Mutating a minibinder against a YheE family protein

The target was a YheE family protein from Bacillales.

Target sequence: MMTHFTYQPFLSKQTRRREYRISFFYKGQLYNGIYHYDGQIDWDERPDEADIKKLTTQVHEFMLFHVYDA

Starting binder sequence: GSVAVDLDRSRILGGAPEAEELRRPRPPDEPPPALGFLNLEDPERSVRRLAERLRRARRRGRRRFLVPLVADSEEELARARRYLARVPALAAQ

This is the structural model for those sequences.
């Protein structure tokens, strides 16, 4: 279960779009990354292969609910 | 990995070259693409939500509708493409 999910907007110099710095805990481990305007996720540290598919899926669902489902 | 798909033109784009074109920076006056998401763990719900989101994006004048997805194999990607192929018709209902 993903907890303490946060997303903070910033203006990307590369894309000139609003993108989001994301952060959350999963199984006691802190994850950070950038959610790009096109939905690509760049992780600060790549999650273990056993978890990356699930984490990526949950991040997309959170961002749709909080940011893009308006 | 993840693949971006452009549904606004009633096309489902696979493979890196077409996905790269969708991600290319656009002129500053072009609005950003609308986003959906296809969750292969609940694909029927995802398809219904995507159809509604595509309808909404079109009403709001968005030119592009991108659908990130998570697929680890050619089989999962082919499955995702079959689900995505239903979205334009459902959005037209």
């Amino acid at each position: 279960m993903m907890t303490h999910f946060t997303y903070q907007p910033f203006l990307s110099k590369q894309t000139r779009r609003r993108e989001y710095r994301i952060s959350f805990f999963y199984k006691g481990q802190l994850y950070n990354g950038i959610y790009h305007y096109d939905g690509q996720i760049d992780w600060d540290e790549r999650p273990d292969e056993a978890d990356i598919k699930k984490l990526t899926t949950q991040v997309h669902e959170f961002m749709l609910f909080h940011v893009y489902d308006a | 990995g993840s693949v971006a798909v452009d549904l606004d033109r009633s096309r489902i784009l696979g493979g890196a070259p077409e996905a790269e074109e969708l991600r290319r920076p656009r002129p500053p006056d072009e609005p950003p693409p609308a986003l959906g998401f296809l969750n292969l763990e609940d694909p029927e719900r995802s398809v219904r939500r995507l159809a509604e989101r595509l309808r909404r994006a079109r009403r709001r004048g968005r030119r592009r509708f991108l659908v990130p997805l998570v697929a680890d194999s050619e089989e999962e990607l082919a499955r995702a493409r079959r689900y995505l192929a239903r979205v334009p018709a459902l959005a037209a209902q």

Every structure and outcome here came from computation, not from measurement.

Trial 1 made P27D on the binder, and predicted binding went up relative to the starting design. This loop proline had only grazed target R17, and the aspartate made no lasting target contact, so the contacts did not explain the gain. P27D entered the parent sequence, the best design so far, on which each new trial was built.

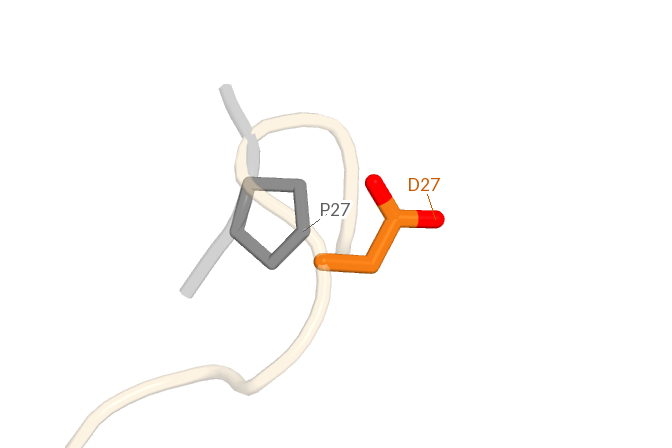
P27D, with no target residue near enough to draw; close-ups show the old side chain in gray, the new one in orange and target residues in blue. Only one of the repeated predictions is pictured each time, with dashes for its possible hydrogen bonds; the description keeps to bonds found in a majority of the models.

In trial 2, with E75A, predicted target engagement was comparable to that of the parent sequence. Neither side chain at this helix 3 position held a target contact. Elsewhere, binder R49 lost its salt bridge to target E61 at no evident cost. The mutation was not kept.

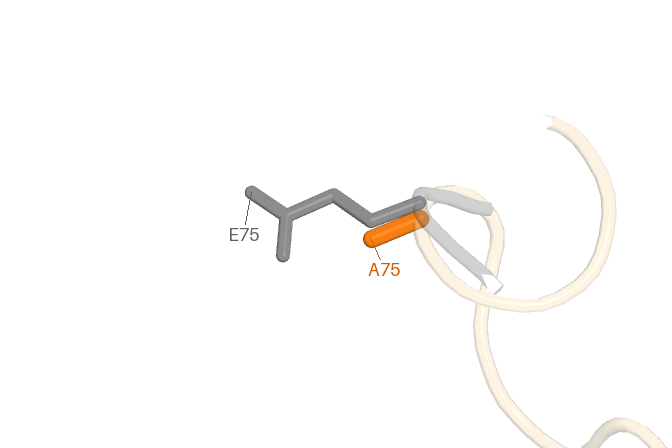
E75A, with no target residue near enough to draw.

In trial 3, grafting P68L onto the parent sequence improved its modelled grip. Both proline and leucine at this strand 4 position rested against target G39 and H60. Glycine leaves room for a neighbor, and the larger leucine may have filled that room better. The gain came even though binder R23 lost its packing and salt bridge with target D38, and binder F37 parted from target L64. P68L was carried forward.

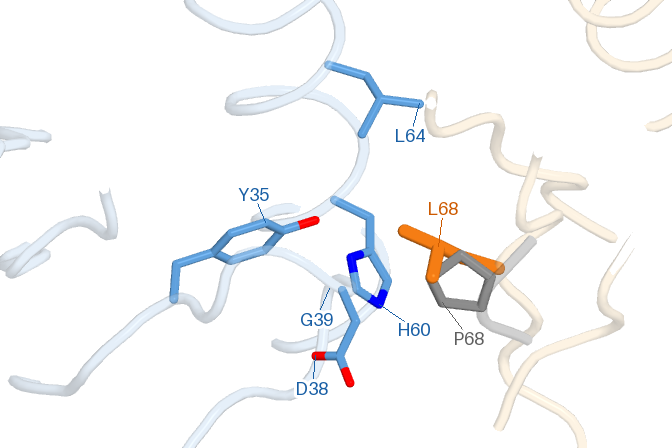
P68L with target Y35, D38, G39, H60 and L64.

In trial 4, modelling E52A suggested unchanged binding. Neither glutamate nor alanine at this helix 2 position steadily touched the target, and the parent sequence stayed as it was.

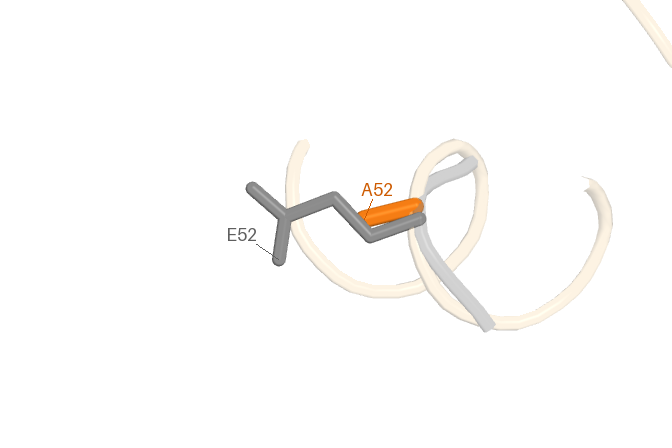
E52A, with no target residue within drawing range.

Introduced in trial 5, E30D was a neutral change for predicted binding. This loop residue kept its backbone hydrogen bond to target R17, a kind of contact that need not depend on side-chain length. Binder R23 regained its contacts with target D38 and also met Q40, without apparent benefit. E30D was set aside.

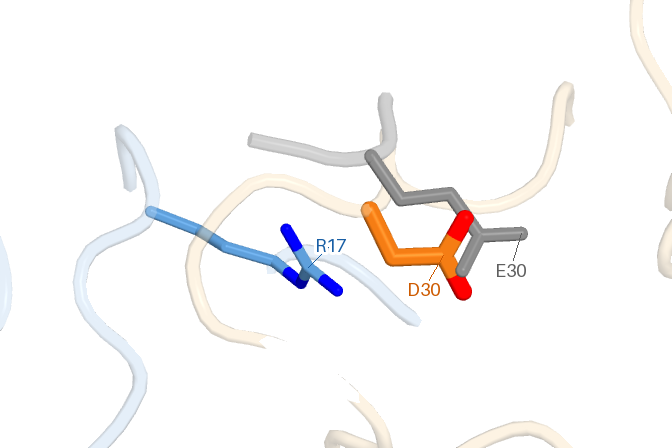
E30D with target R17.

In trial 6, swapping in L68I and V70A left a far weaker predicted binder. Binder L68 had lain against target G39 and H60, and V70, in the following loop, against target K53 and T56. The mutant could not be placed on the target reliably, so its contacts were unknown. Isoleucine branches nearer the backbone and alanine offers less surface, so either might have spoiled the fit. Both were discarded.

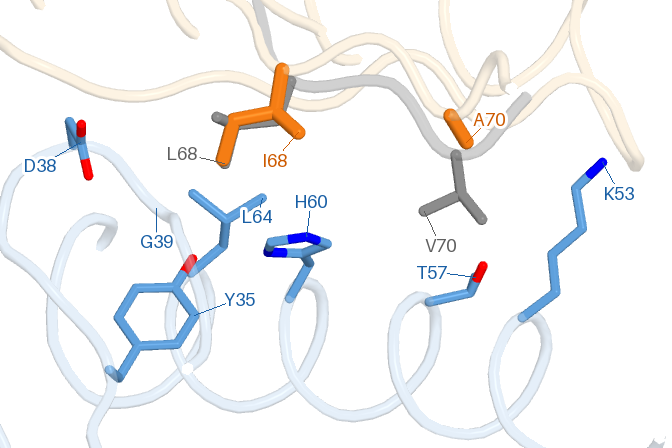
L68I and V70A with target residues including G39, K53, T57 and H60.

Trial 7 made L35K, and predicted binding went sharply down. The strand 3 leucine had nestled against target D38 and Y68. Lysine instead lay against target Y37 and Y68, hydrogen bonding to Y68 and to the Y37 backbone. Some contacts returned elsewhere, but binder P28 left target R16, and binder N39 and R53 lost hydrogen bonds to target E61 and the L64 backbone, respectively. The new bonds perhaps failed to repay the cost of partly burying a charge. Leucine stayed.

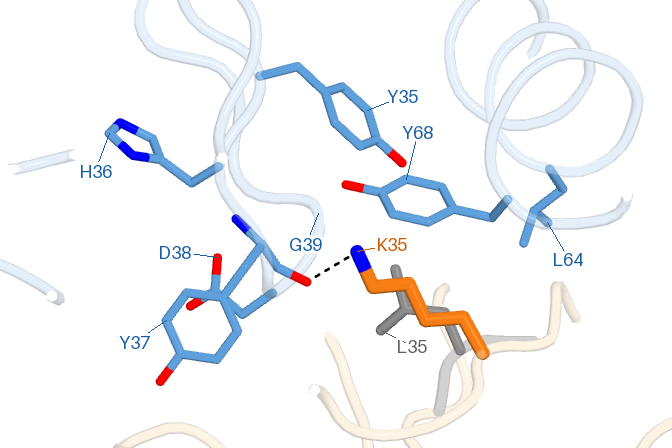
L35K with target residues including Y37, D38 and Y68.

In trial 8, with P28Q and R64Y, computed engagement was about that of the parent sequence. Loop position 28 traded target R16 for L11. In strand 4, tyrosine removed a positive charge near target R17 but made no stable contact itself. Binder R26 then brought its own positive charge against R17, while binder E30 and P32 lost hold of that residue and binder L22 gained a backbone hydrogen bond to target Y37. These changes may have offset one another, and neither mutation was kept.

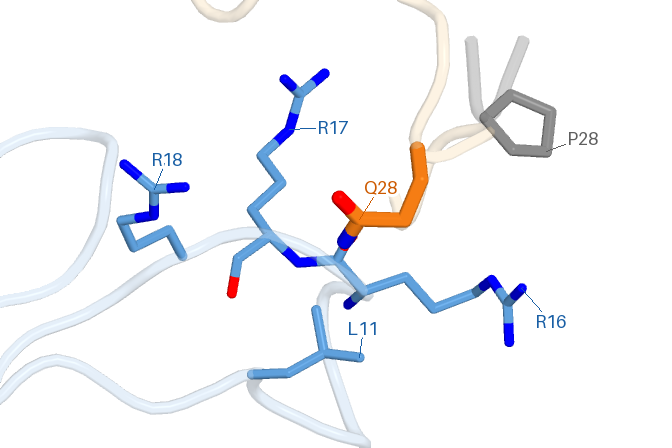
P28Q with target L11, R16, R17 and R18.

In trial 9, adding P32E left the modelled grip unchanged. The loop proline had touched target R17 and Y37, whereas glutamate touched only Y37, forming no salt bridge with the arginine. A new backbone hydrogen bond from binder P28 to R17 may have compensated. The parent sequence was retained.

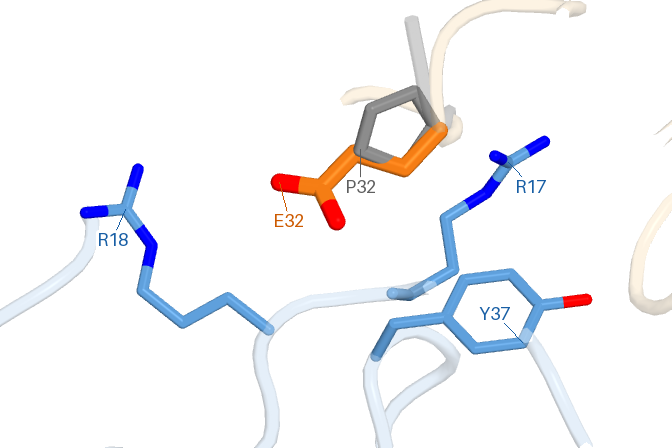
P32E with target R17, R18 and Y37.

In trial 10, modelling L35M suggested poorer binding. Methionine kept leucine's contact with target Y68 but not that with D38. Binder E30 and P32 also let go of target R17 as binder R26 moved against it. Hydrophobicity alone seemed insufficient at position 35, where leucine's branched shape probably mattered too. L35M was dropped.

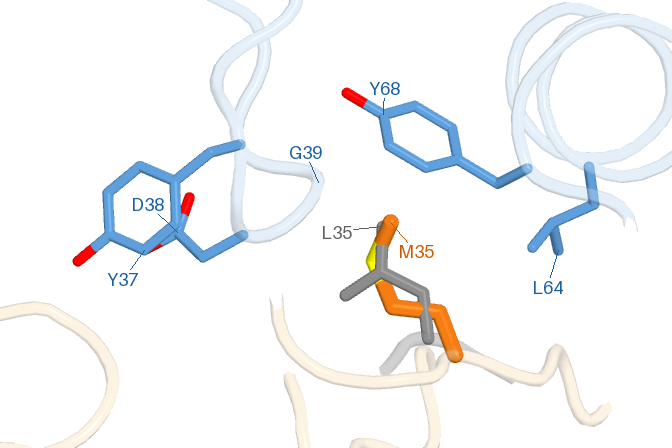
L35M with target Y37, D38, G39, L64 and Y68.

Introduced in trial 11, L35G was a large setback for predicted binding. In place of leucine's packing with target D38 and Y68, glycine merely brushed target L64, Y68 and D69. The binder shifted, losing the contacts of its E30 and P32 with target R17 and of its N39 with target E61. Removing the side chain probably took away an anchor and may have loosened the strand. Leucine again stayed.

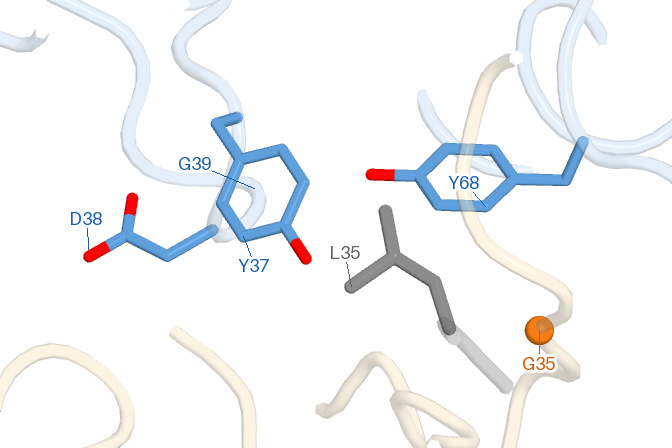
L35G with target Y37, D38, G39 and Y68.

In trial 12, swapping in R49Q and R53N left an about equally good predicted binder. In helix 2, R49 had formed a salt bridge with target E61, while R53 had paired with target D69, leaned on L64 and hydrogen bonded to its backbone. Glutamine held no contact and asparagine scarcely reached D69, though binder F37 regained target L64. These salt bridges appeared dispensable, perhaps because exposed charges are already well satisfied by water. The pair was not adopted.

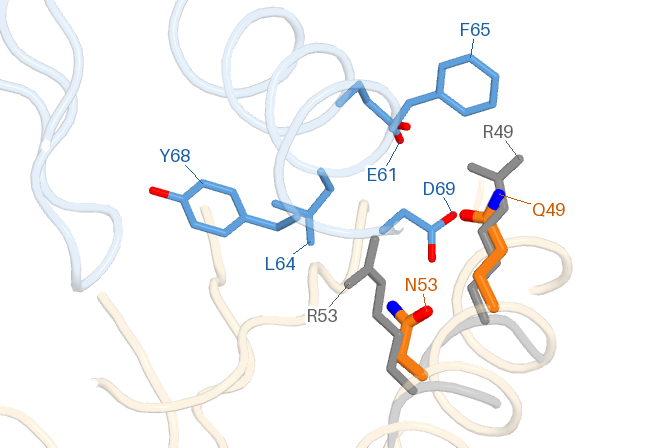
R49Q and R53N with target E61, L64, F65, Y68 and D69.

Trial 13 made R53L and L66Y, and predicted binding fell far below that of the parent sequence. Position 53 gave up target L64 and D69 for A70, while position 66, in strand 4, lost its packing against target D38. The binder settled differently, and its E30 and P32 left target R17. Since trial 12 had tolerated losing R53, the bulky tyrosine was a plausible cause, but neither mutation was tested alone. Both were discarded.

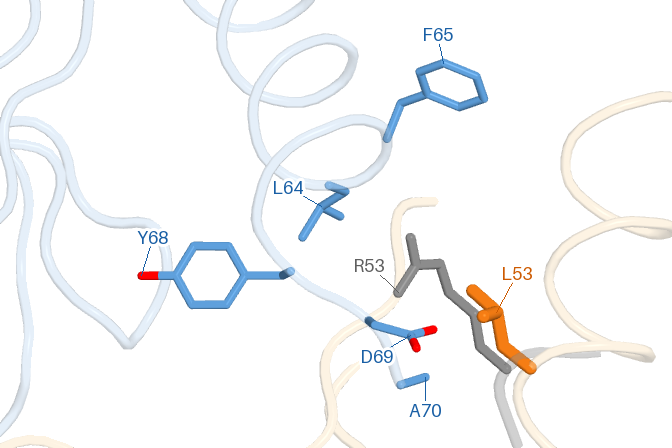
R53L with target L64, F65, Y68, D69 and A70.

In trial 14, with R23Q, predicted engagement remained comparable to that of the parent sequence. The helix 1 arginine had made a backbone hydrogen bond to target Y37, and glutamine also hydrogen bonded to Y37, which may explain the tolerance. Binder P28 lost contact with target R16. The mutation was not kept.

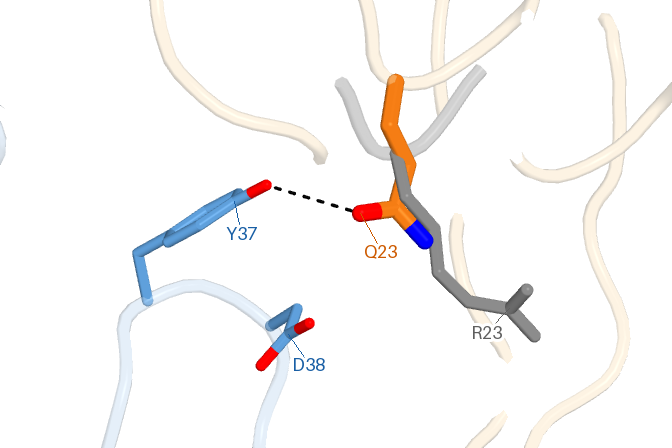
R23Q with target Y37 and D38.

In trial 15, grafting on P25D and P32Y greatly loosened the modelled grip. Binder P25 had lightly touched target T15, R17 and Y37, whereas aspartate made no lasting contact. Position 32 moved from target R17 and Y37 to Y68, and binder P28 left target R16. Losing both prolines may have slackened the loop, or tyrosine may have redirected it. Trial 9 had shown that proline at 32 was not itself required. Neither mutation was carried forward.

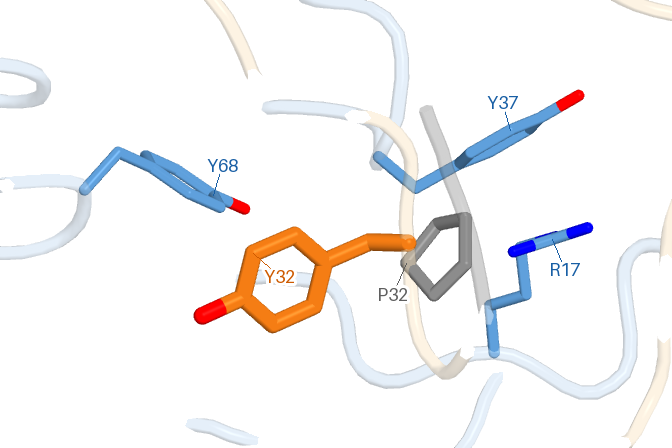
P32Y with target R17, Y37 and Y68.

In trial 16, modelling G15D with E52A suggested better binding. Neither loop position 15 nor helix position 52 held a target contact before or after, but binder R24 gained a salt bridge to target D38. E52A alone had been neutral on the same parent sequence, which pointed to an indirect effect of G15D, by itself or together with E52A. Both joined the parent sequence.

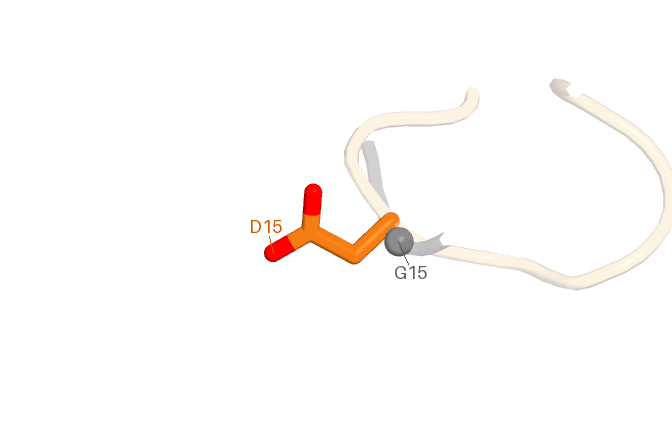
G15D, with no target residue near enough to draw.

Introduced in trial 17, P28E was a setback for predicted binding. Glutamate kept the loop proline's packing against target R16 and added a salt bridge to it, and binder R23 regained its backbone hydrogen bond to target Y37. However, binder R24 lost its salt bridge to target D38, and binder R64 came near the like-charged target R17. These costs may have outweighed the new charge pair, and proline stayed.

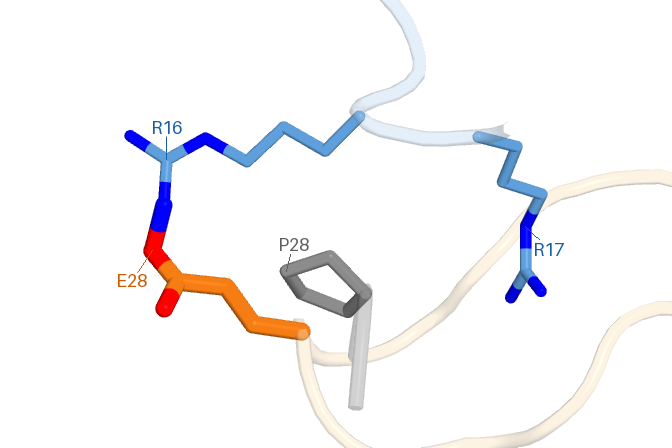
P28E with target R16 and R17.

The best design overall came from trial 16 and carried G15D, P27D, E52A and P68L. It was predicted to bind far better than the starting design, with a confidently modelled interface in which binder D27 now made a backbone hydrogen bond to target R17.

Final binder sequence: GSVAVDLDRSRILGDAPEAEELRRPRDPDEPPPALGFLNLEDPERSVRRLAARLRRARRRGRRRFLVLLVADSEEELARARRYLARVPALAAQ

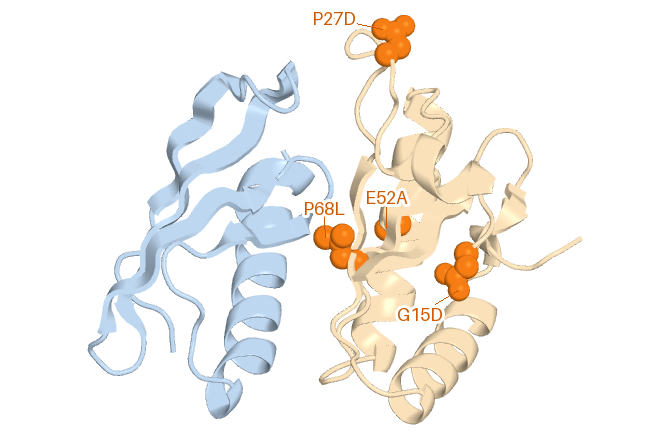
The final complex, with the target pale blue, the binder pale orange and the side chains that differ from the start as orange spheres.

Against this target, the predictions favored well-fitted hydrophobic side chains on the binder's strands. Leucine at 35, against target D38 and Y68, beat lysine, methionine and glycine, and leucine at 68, against target G39 and H60, beat proline. Binder F37 covered target T57, H60 and E61, binder L66 met target D38, and binder V70 met target K53 and T56, although F37 was never mutated and the others changed only in pairs.

Around this core, the binder's proline-rich loop held target R16, R17 and Y37 through packing and backbone hydrogen bonds. Complementary charges paired binder R24 with target D38, binder R49 with target E61, binder R53 and R56 with target D69, and binder D72 and E76 with target K53, though R49 and R53 could give way to neutral polar residues. The predictions favored keeping D27 and the D15 and A52 pair, and avoiding P28E and the combinations L68I with V70A, R53L with L66Y, and P25D with P32Y. Overall, they favored preserving hydrophobic fit over adding polar contacts at its expense.